Q: What surface does this nanobody cover, and on which protein? The two sequences are these.

Target: MRIGIPVMDKNGYESIIGQHFGRVPYFAIVDMEKKDISFIDNTSEHFGGMGKPPELLRSNDVEIMLCSALGPKAIQLFESYGIEIFVGASGTVRNTMEQWKNGNLREATDANACKEHRH

Starting nanobody: QVQLVESGGGLVQAGGSLRLSCAASGYTSSIFKMGWYRQAPGKERELVAGIIIEVGVTYYADSVKGRFTISRDNAKNTVYLQMNSLKPEDTAVYYCAARLKRNRPVLYWGQGTQVTVSS

A: It covers a patch where glutamates border hydrophobic side chains, on a dinitrogenase iron-molybdenum cofactor biosynthesis protein from Euryarchaeota. The target's Met1, Ile64, Phe86 and Trp100 supply the nonpolar surface, and its Glu63, Glu79, Glu84 and Glu107 the negative charge. Numbering runs sequentially along each chain, without an antibody scheme. All structures and binding effects here are computed rather than measured, and may be mistaken.

Q: The first candidate has arginine in place of Lys33 and glutamine in place of Arg102. How does it fare?

A: The pair is expected to hurt. In CDR1, Lys33 forms salt bridges with the target's Glu84 and Glu107, while arginine keeps only the Glu84 bridge. Position 102 in CDR3 has no lasting contact either way, so the lost bridge is a plausible cause. The starting design remains the baseline.

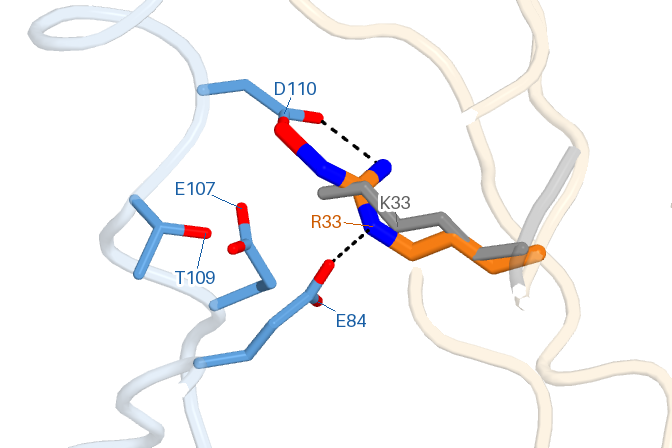
Arginine in place of Lys33, with the old side chain gray, the new one orange, and target residues including Glu84 and Glu107 blue. Each close-up shows one of several predicted models, with close polar atoms joined by dashes; the description keeps to bonds found in a majority of the models.

Q: What about leucine in place of both Phe32 and Ile52, with glycine in place of Thr58?

A: Predicted binding stays about level, so the baseline stands. Leu32 gives up the ring's contacts with target Met1, Glu63 and Ile64. In CDR2, Leu52 trades Met1 for the target's Ile64, Phe86 and Trp100, while position 58 stays peripheral. The hydrophobic losses and gains may cancel.

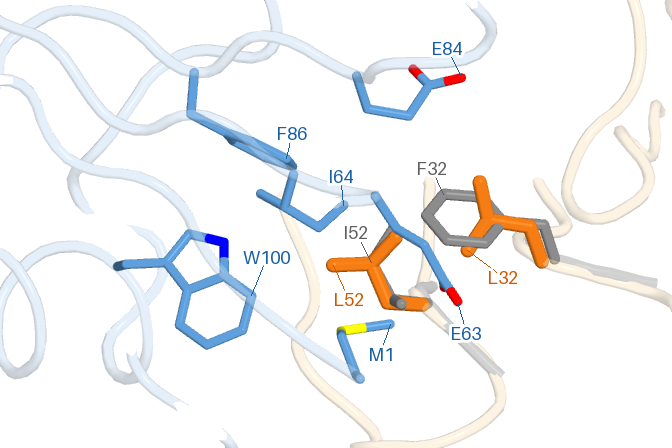
Leucine in place of Phe32 and Ile52, near target Met1, Ile64, Phe86 and Trp100.

Q: And isoleucine in place of Thr58, lysine in place of Arg99 and asparagine in place of Tyr108?

A: This candidate is predicted to boost binding and becomes the baseline. The contacts hardly explain why: position 58 still grazes target Gly103, position 99 still pairs with target Glu84, and position 108 has no steady partner. The binder's Val55 does gain a hydrophobic contact with target Met32.

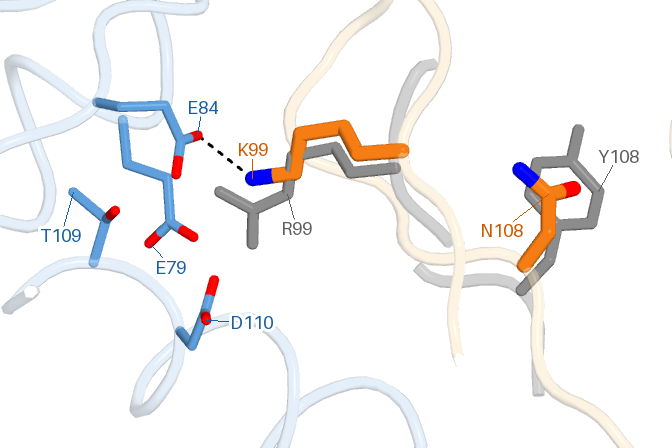
Lysine in place of Arg99 and asparagine in place of Tyr108, with target Glu79 and Glu84.

Q: What comes of arginine in place of Lys33, serine in place of Glu54 and threonine in place of Ile58?

A: They are expected to hurt badly. Arg33 keeps bridges to target Glu107 and Asp110 but loses Glu84. Glu54 lies against the target's Met1 and hydrogen-bonds to its backbone, whereas the shorter serine scarcely reaches it. The binder's Ile52 also leaves Met1, so two attachment points seem to weaken together.

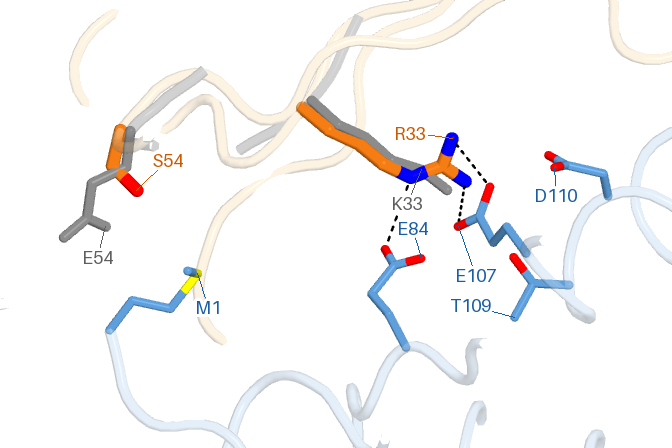
Arginine in place of Lys33 and serine in place of Glu54, near target Met1, Glu84 and Glu107.

Q: How about threonine in place of Pro105 and tyrosine in place of Asn108?

A: These are expected to help, and both enter the baseline. Pro105 rests on target Glu79, and threonine on Ser80 instead; the restored Tyr108 has no lasting contact. The binder's Arg104 gains a salt bridge with target Glu63, though it also nears the target's positive Arg58. Removing proline's constraint may let CDR3 settle differently.

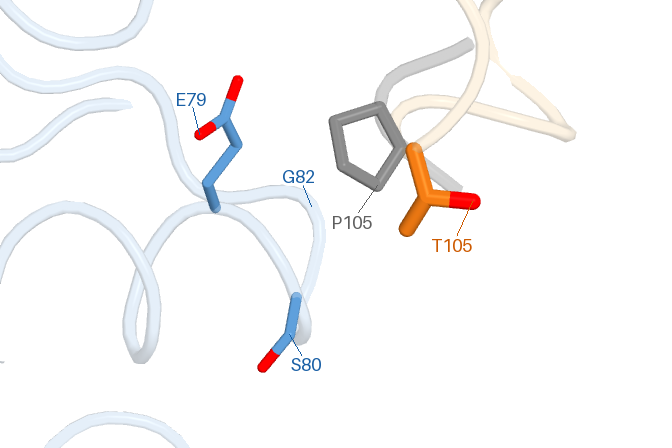
Threonine in place of Pro105, beside target Glu79, Ser80 and Gly82.

Q: Suppose a candidate has leucine in place of Tyr59 and phenylalanine in place of Leu107.

A: That is predicted to diminish binding sharply. Tyr59 spans target Phe86 and Glu107, but the smaller leucine reaches only Phe86. The binder's position 107 loses target Ala113, and its Lys33 loses the bridge to target Glu84. Either substitution could be responsible.

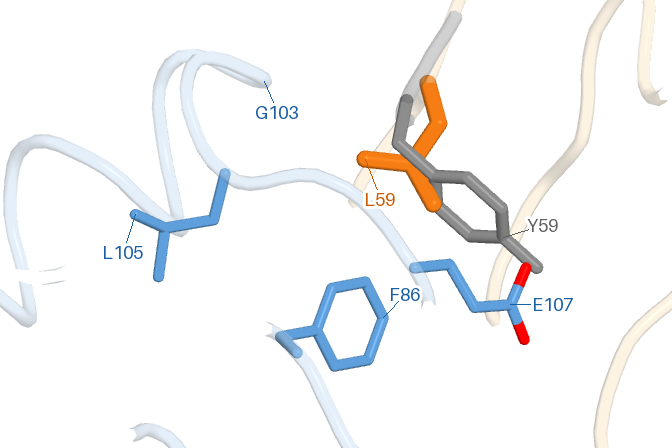
Leucine in place of Tyr59, near target Phe86 and Glu107.

Q: What happens with tyrosine in place of Phe32 and glutamine in place of Glu54?

A: They are expected to hurt considerably. Tyr32 loses target Glu63 and Ile64, perhaps because its hydroxyl shifts the ring. Glutamine removes a negative charge near Glu63, which sounds attractive, but also forfeits the hydrogen bond to the target's Met1 backbone. Any relief from repulsion appears to be outweighed.

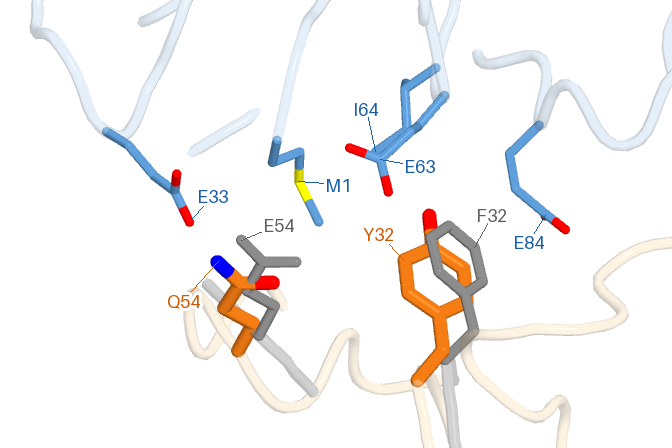
Tyrosine in place of Phe32 and glutamine in place of Glu54, with target Met1, Glu63 and Ile64.

Q: And threonine in place of Ile58, with arginine in place of both Lys99 and Lys101?

A: The combination is predicted to diminish binding, for reasons the contacts leave unclear. Arg99 retains the bridge to target Glu84, Arg101 adds one to target Glu63, and position 58 still only brushes the surface. An extra salt bridge does not guarantee a better design.

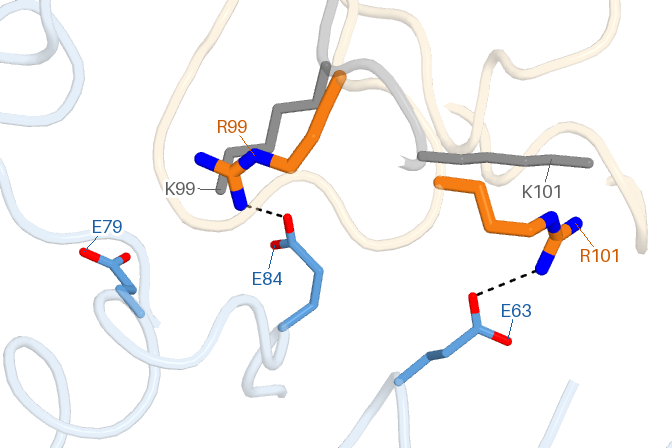
Arginine in place of the binder's Lys99 and Lys101, near target Glu63, Glu79 and Glu84.

Q: What about tyrosine in place of Lys33 and lysine in place of Thr105?

A: This is expected to hurt severely, and no reliable bound arrangement emerges. The baseline's Lys33 bridges target Glu84 and Glu107, which neutral tyrosine cannot do. That may matter, though replacing Thr105, which touches target Ser80, could contribute too.

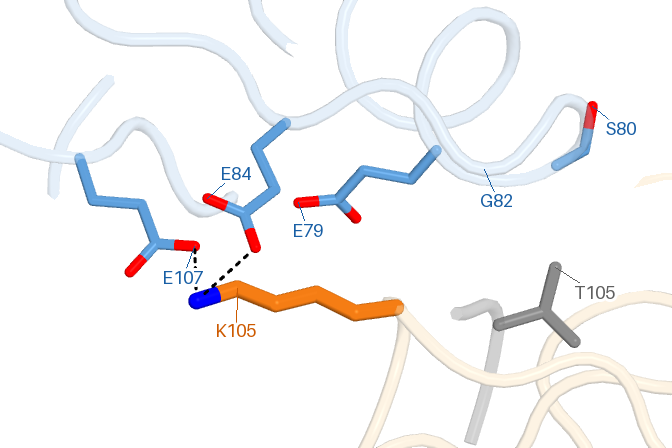
Lysine in place of Thr105, with target Glu79, Ser80 and Gly82.

Q: How do leucine in place of Val57, phenylalanine in place of Tyr59 and leucine in place of Val106 fare?

A: They are predicted to diminish binding greatly. Leu57 keeps target Trp100 but exchanges target Lys101 for Phe86. Phe59 keeps tyrosine's partners, and Leu106 reaches target Glu116. Elsewhere, the binder's Phe32, Lys33 and Ile52 each lose some packing, suggesting that the added bulk disturbs the overall fit.

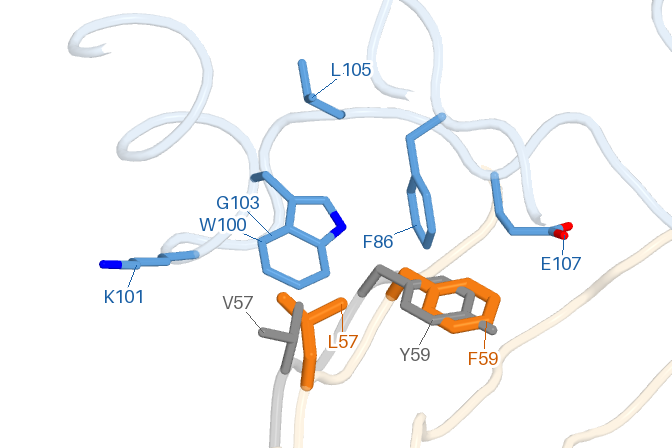
Phenylalanine in place of Tyr59 and leucine in place of Val57, near target Phe86, Trp100 and Glu107.

Q: Consider leucine in place of Val55 and alanine in place of Arg104.

A: That pair is expected to hurt a great deal. Alanine cannot reproduce arginine's salt bridge to target Glu63 or its hydrogen bond to the backbone of target Gly82. Leu55 loses target Met32, and its neighbor Glu54 loses the hydrogen bond to target Met1, so both loops may share the cost.

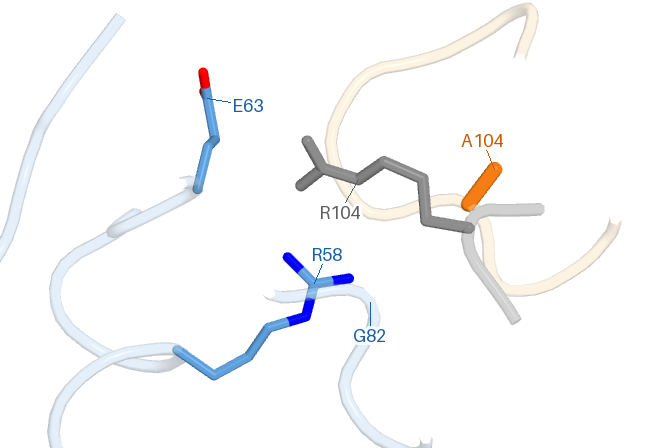
Alanine in place of Arg104, with target Arg58, Glu63 and Gly82.

Q: What of arginine in place of Lys99 and serine in place of Arg102?

A: This candidate is predicted to boost binding and takes over as the baseline. Lys99 bridges only target Glu84, whereas arginine's broad charged group now engages Glu79 too. The binder's Lys33 and framework Tyr37 gain hydrogen bonds to target Thr109 and Glu107, respectively, although some packing elsewhere is lost. Ser102 has no steady partner, yet Arg99 lacks the Glu79 bridge in earlier designs, so the surrounding loop probably matters.

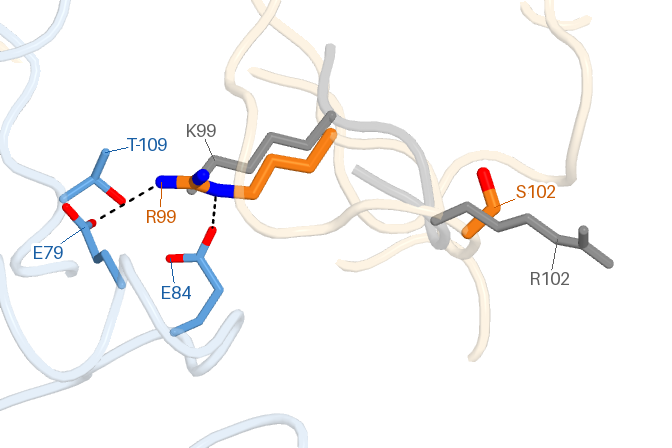
Arginine in place of Lys99 and serine in place of Arg102, with target Glu79, Glu84 and Thr109.

Q: And arginine in place of Lys33 with proline in place of Thr105?

A: These are predicted to diminish binding steeply. The direct contacts do not show why, since Arg33 keeps lysine's salt bridges and hydrogen bond, and Pro105 lies against target Glu79 and Ser80. Fit may suffer: position 33 loses packing with target Glu84, and the binder's Arg45, Leu47 and Ile52 also shed contacts.

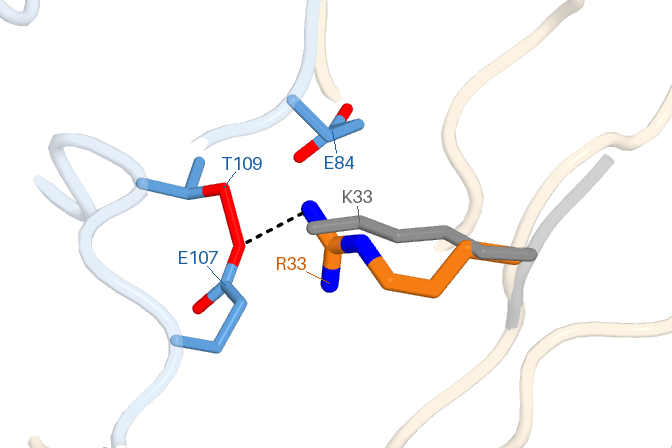
Arginine in place of Lys33, beside target Glu84, Glu107 and Thr109.

Q: How about isoleucine in place of Val57 and tyrosine in place of the binder's Lys101?

A: They are expected to hurt. In this baseline, Lys101 forms a salt bridge with target Glu63, which tyrosine only skims. Ile57 keeps valine's partners, but nearby Glu54 loses its hydrogen bond to target Met1, and Val55 parts from target Trp100. Lost charge and crowding in CDR2 are both plausible causes.

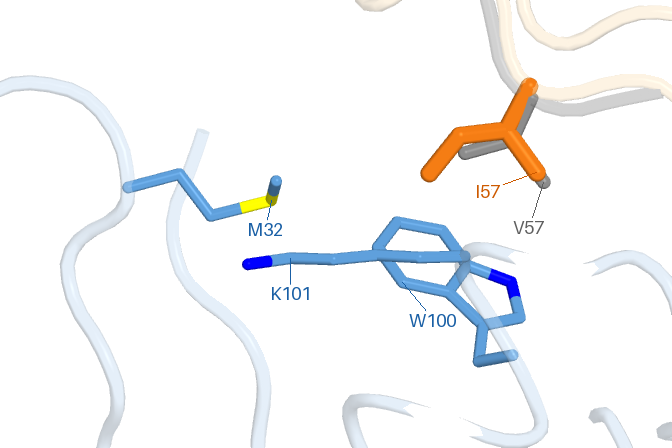
Isoleucine in place of Val57, near target Met32, Trp100 and Lys101.

Q: What follows from proline in place of Lys33 and tyrosine in place of Ile58?

A: The pair is expected to hurt heavily, and the nanobody cannot be placed with confidence. Proline lacks the charged amine that links Lys33 to target Glu84, Glu107 and Thr109, and may distort CDR1. Ile58 only grazes target Asn102 and Gly103, so tyrosine's role is unclear.

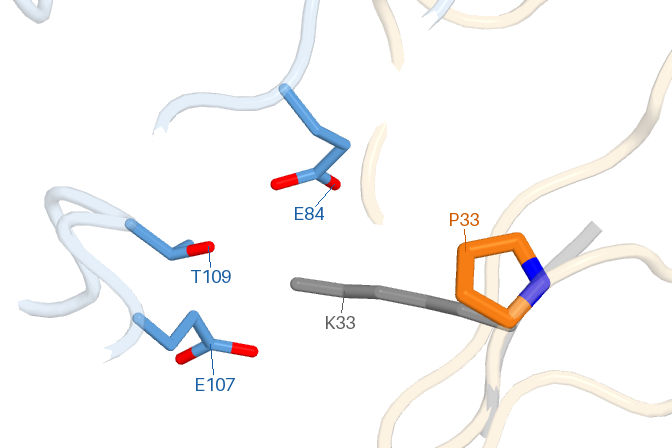
Proline in place of Lys33, laid onto the earlier design's pose, with target Glu84, Glu107 and Thr109.

Q: Take phenylalanine in place of Glu54, arginine in place of Tyr59 and asparagine in place of Lys101.

A: Together they are predicted to diminish binding drastically, leaving no trustworthy complex to inspect. They remove the side chains that bond to target Met1, Glu107 and Glu63, respectively. Arginine may also be a poor substitute for an aromatic ring against target Phe86.

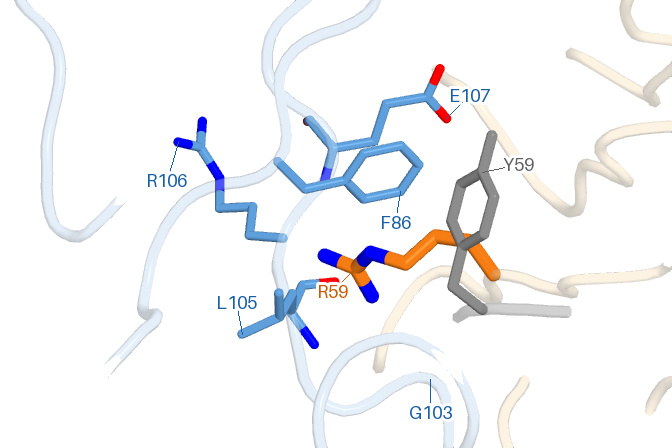
Arginine in place of Tyr59, with target Phe86, Gly103 and Glu107.

Q: And proline in place of both Glu54 and Lys101, with asparagine in place of Val57?

A: This is expected to hurt greatly, and the binding geometry is again uncertain. The prolines presumably sacrifice the bonds to target Met1 and Glu63 while constraining their loops. Asparagine puts a polar amide where valine offers nonpolar surface to target Trp100.

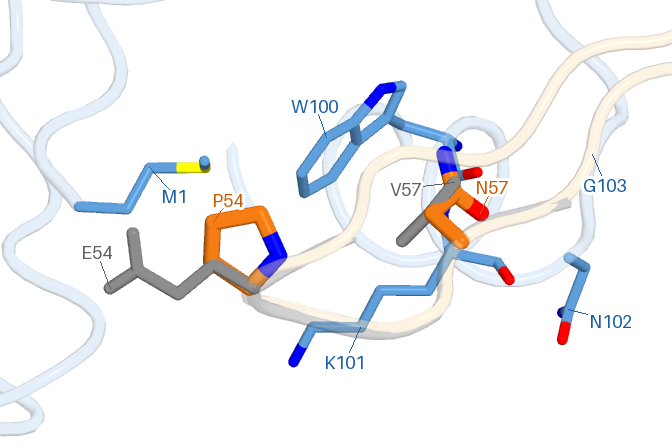
Asparagine in place of Val57 and proline in place of Glu54, laid onto the earlier design's pose, near target Met1 and Trp100.

Q: What about tyrosine in place of Phe32 and leucine in place of Arg104?

A: They are predicted to diminish binding. Tyr32 gains a hydrogen bond to target Glu84 but leaves Glu63 and Ile64. Leu104 still touches target Gly82, without arginine's hydrogen bond there or its bridge to Glu63. The binder's Arg99 also loses target Glu79, so the new bond seems insufficient compensation.

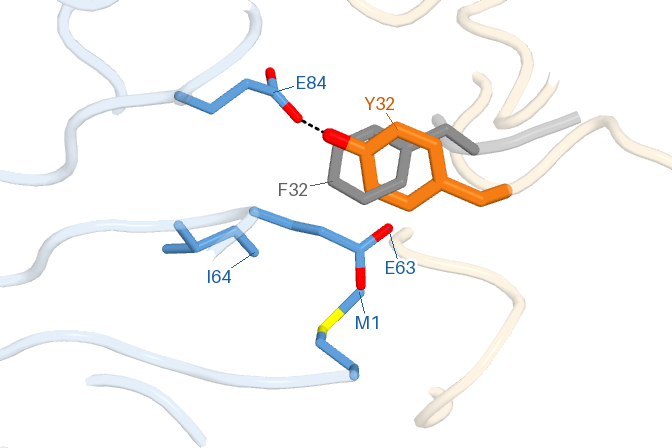
Tyrosine in place of Phe32, beside target Met1, Glu63, Ile64 and Glu84.

Q: Which design comes out best overall?

A: It is the one with isoleucine in place of Thr58, serine in place of Arg102 and threonine in place of Pro105; positions 99 and 108 are back to their starting residues. It is predicted to bind far better than the start, with a confidently modelled interface.

Its sequence: QVQLVESGGGLVQAGGSLRLSCAASGYTSSIFKMGWYRQAPGKERELVAGIIIEVGVIYYADSVKGRFTISRDNAKNTVYLQMNSLKPEDTAVYYCAARLKSNRTVLYWGQGTQVTVSS

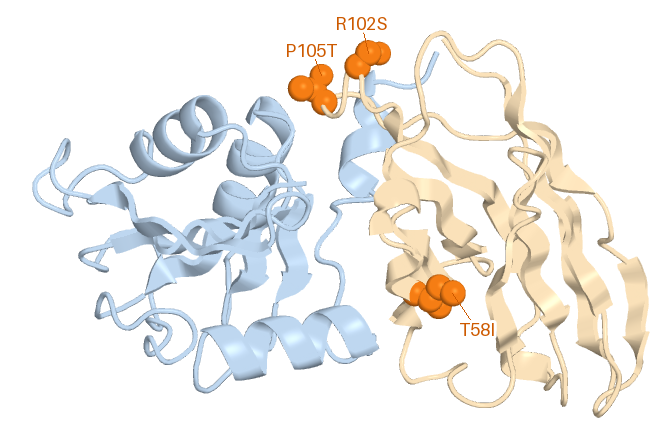
The whole final complex, with the target pale blue, the binder pale orange and side chains that differ from the start as orange spheres.

Q: So what does this target want from a binder?

A: The predictions favor positive side chains placed against its glutamates: lysine at binder position 33 for Glu84 and Glu107, arginine at 99 for Glu79 and Glu84, and Lys101 and Arg104 for Glu63. On the nonpolar patch, they favor the binder's Phe32 and Tyr59 rings, with compact hydrophobic residues at 52, 55 and 57 and with Glu54 bonding to the target's Met1 backbone.

The gains come with changes at the margins of the interface and in CDR3. The predictions argue against replacing Lys33, even with arginine, altering Glu54 or Tyr59, enlarging Val55 or Val57, or removing the charge at 101 or 104. Because every candidate combines substitutions, these are patterns across designs, and no single residue's effect is isolated.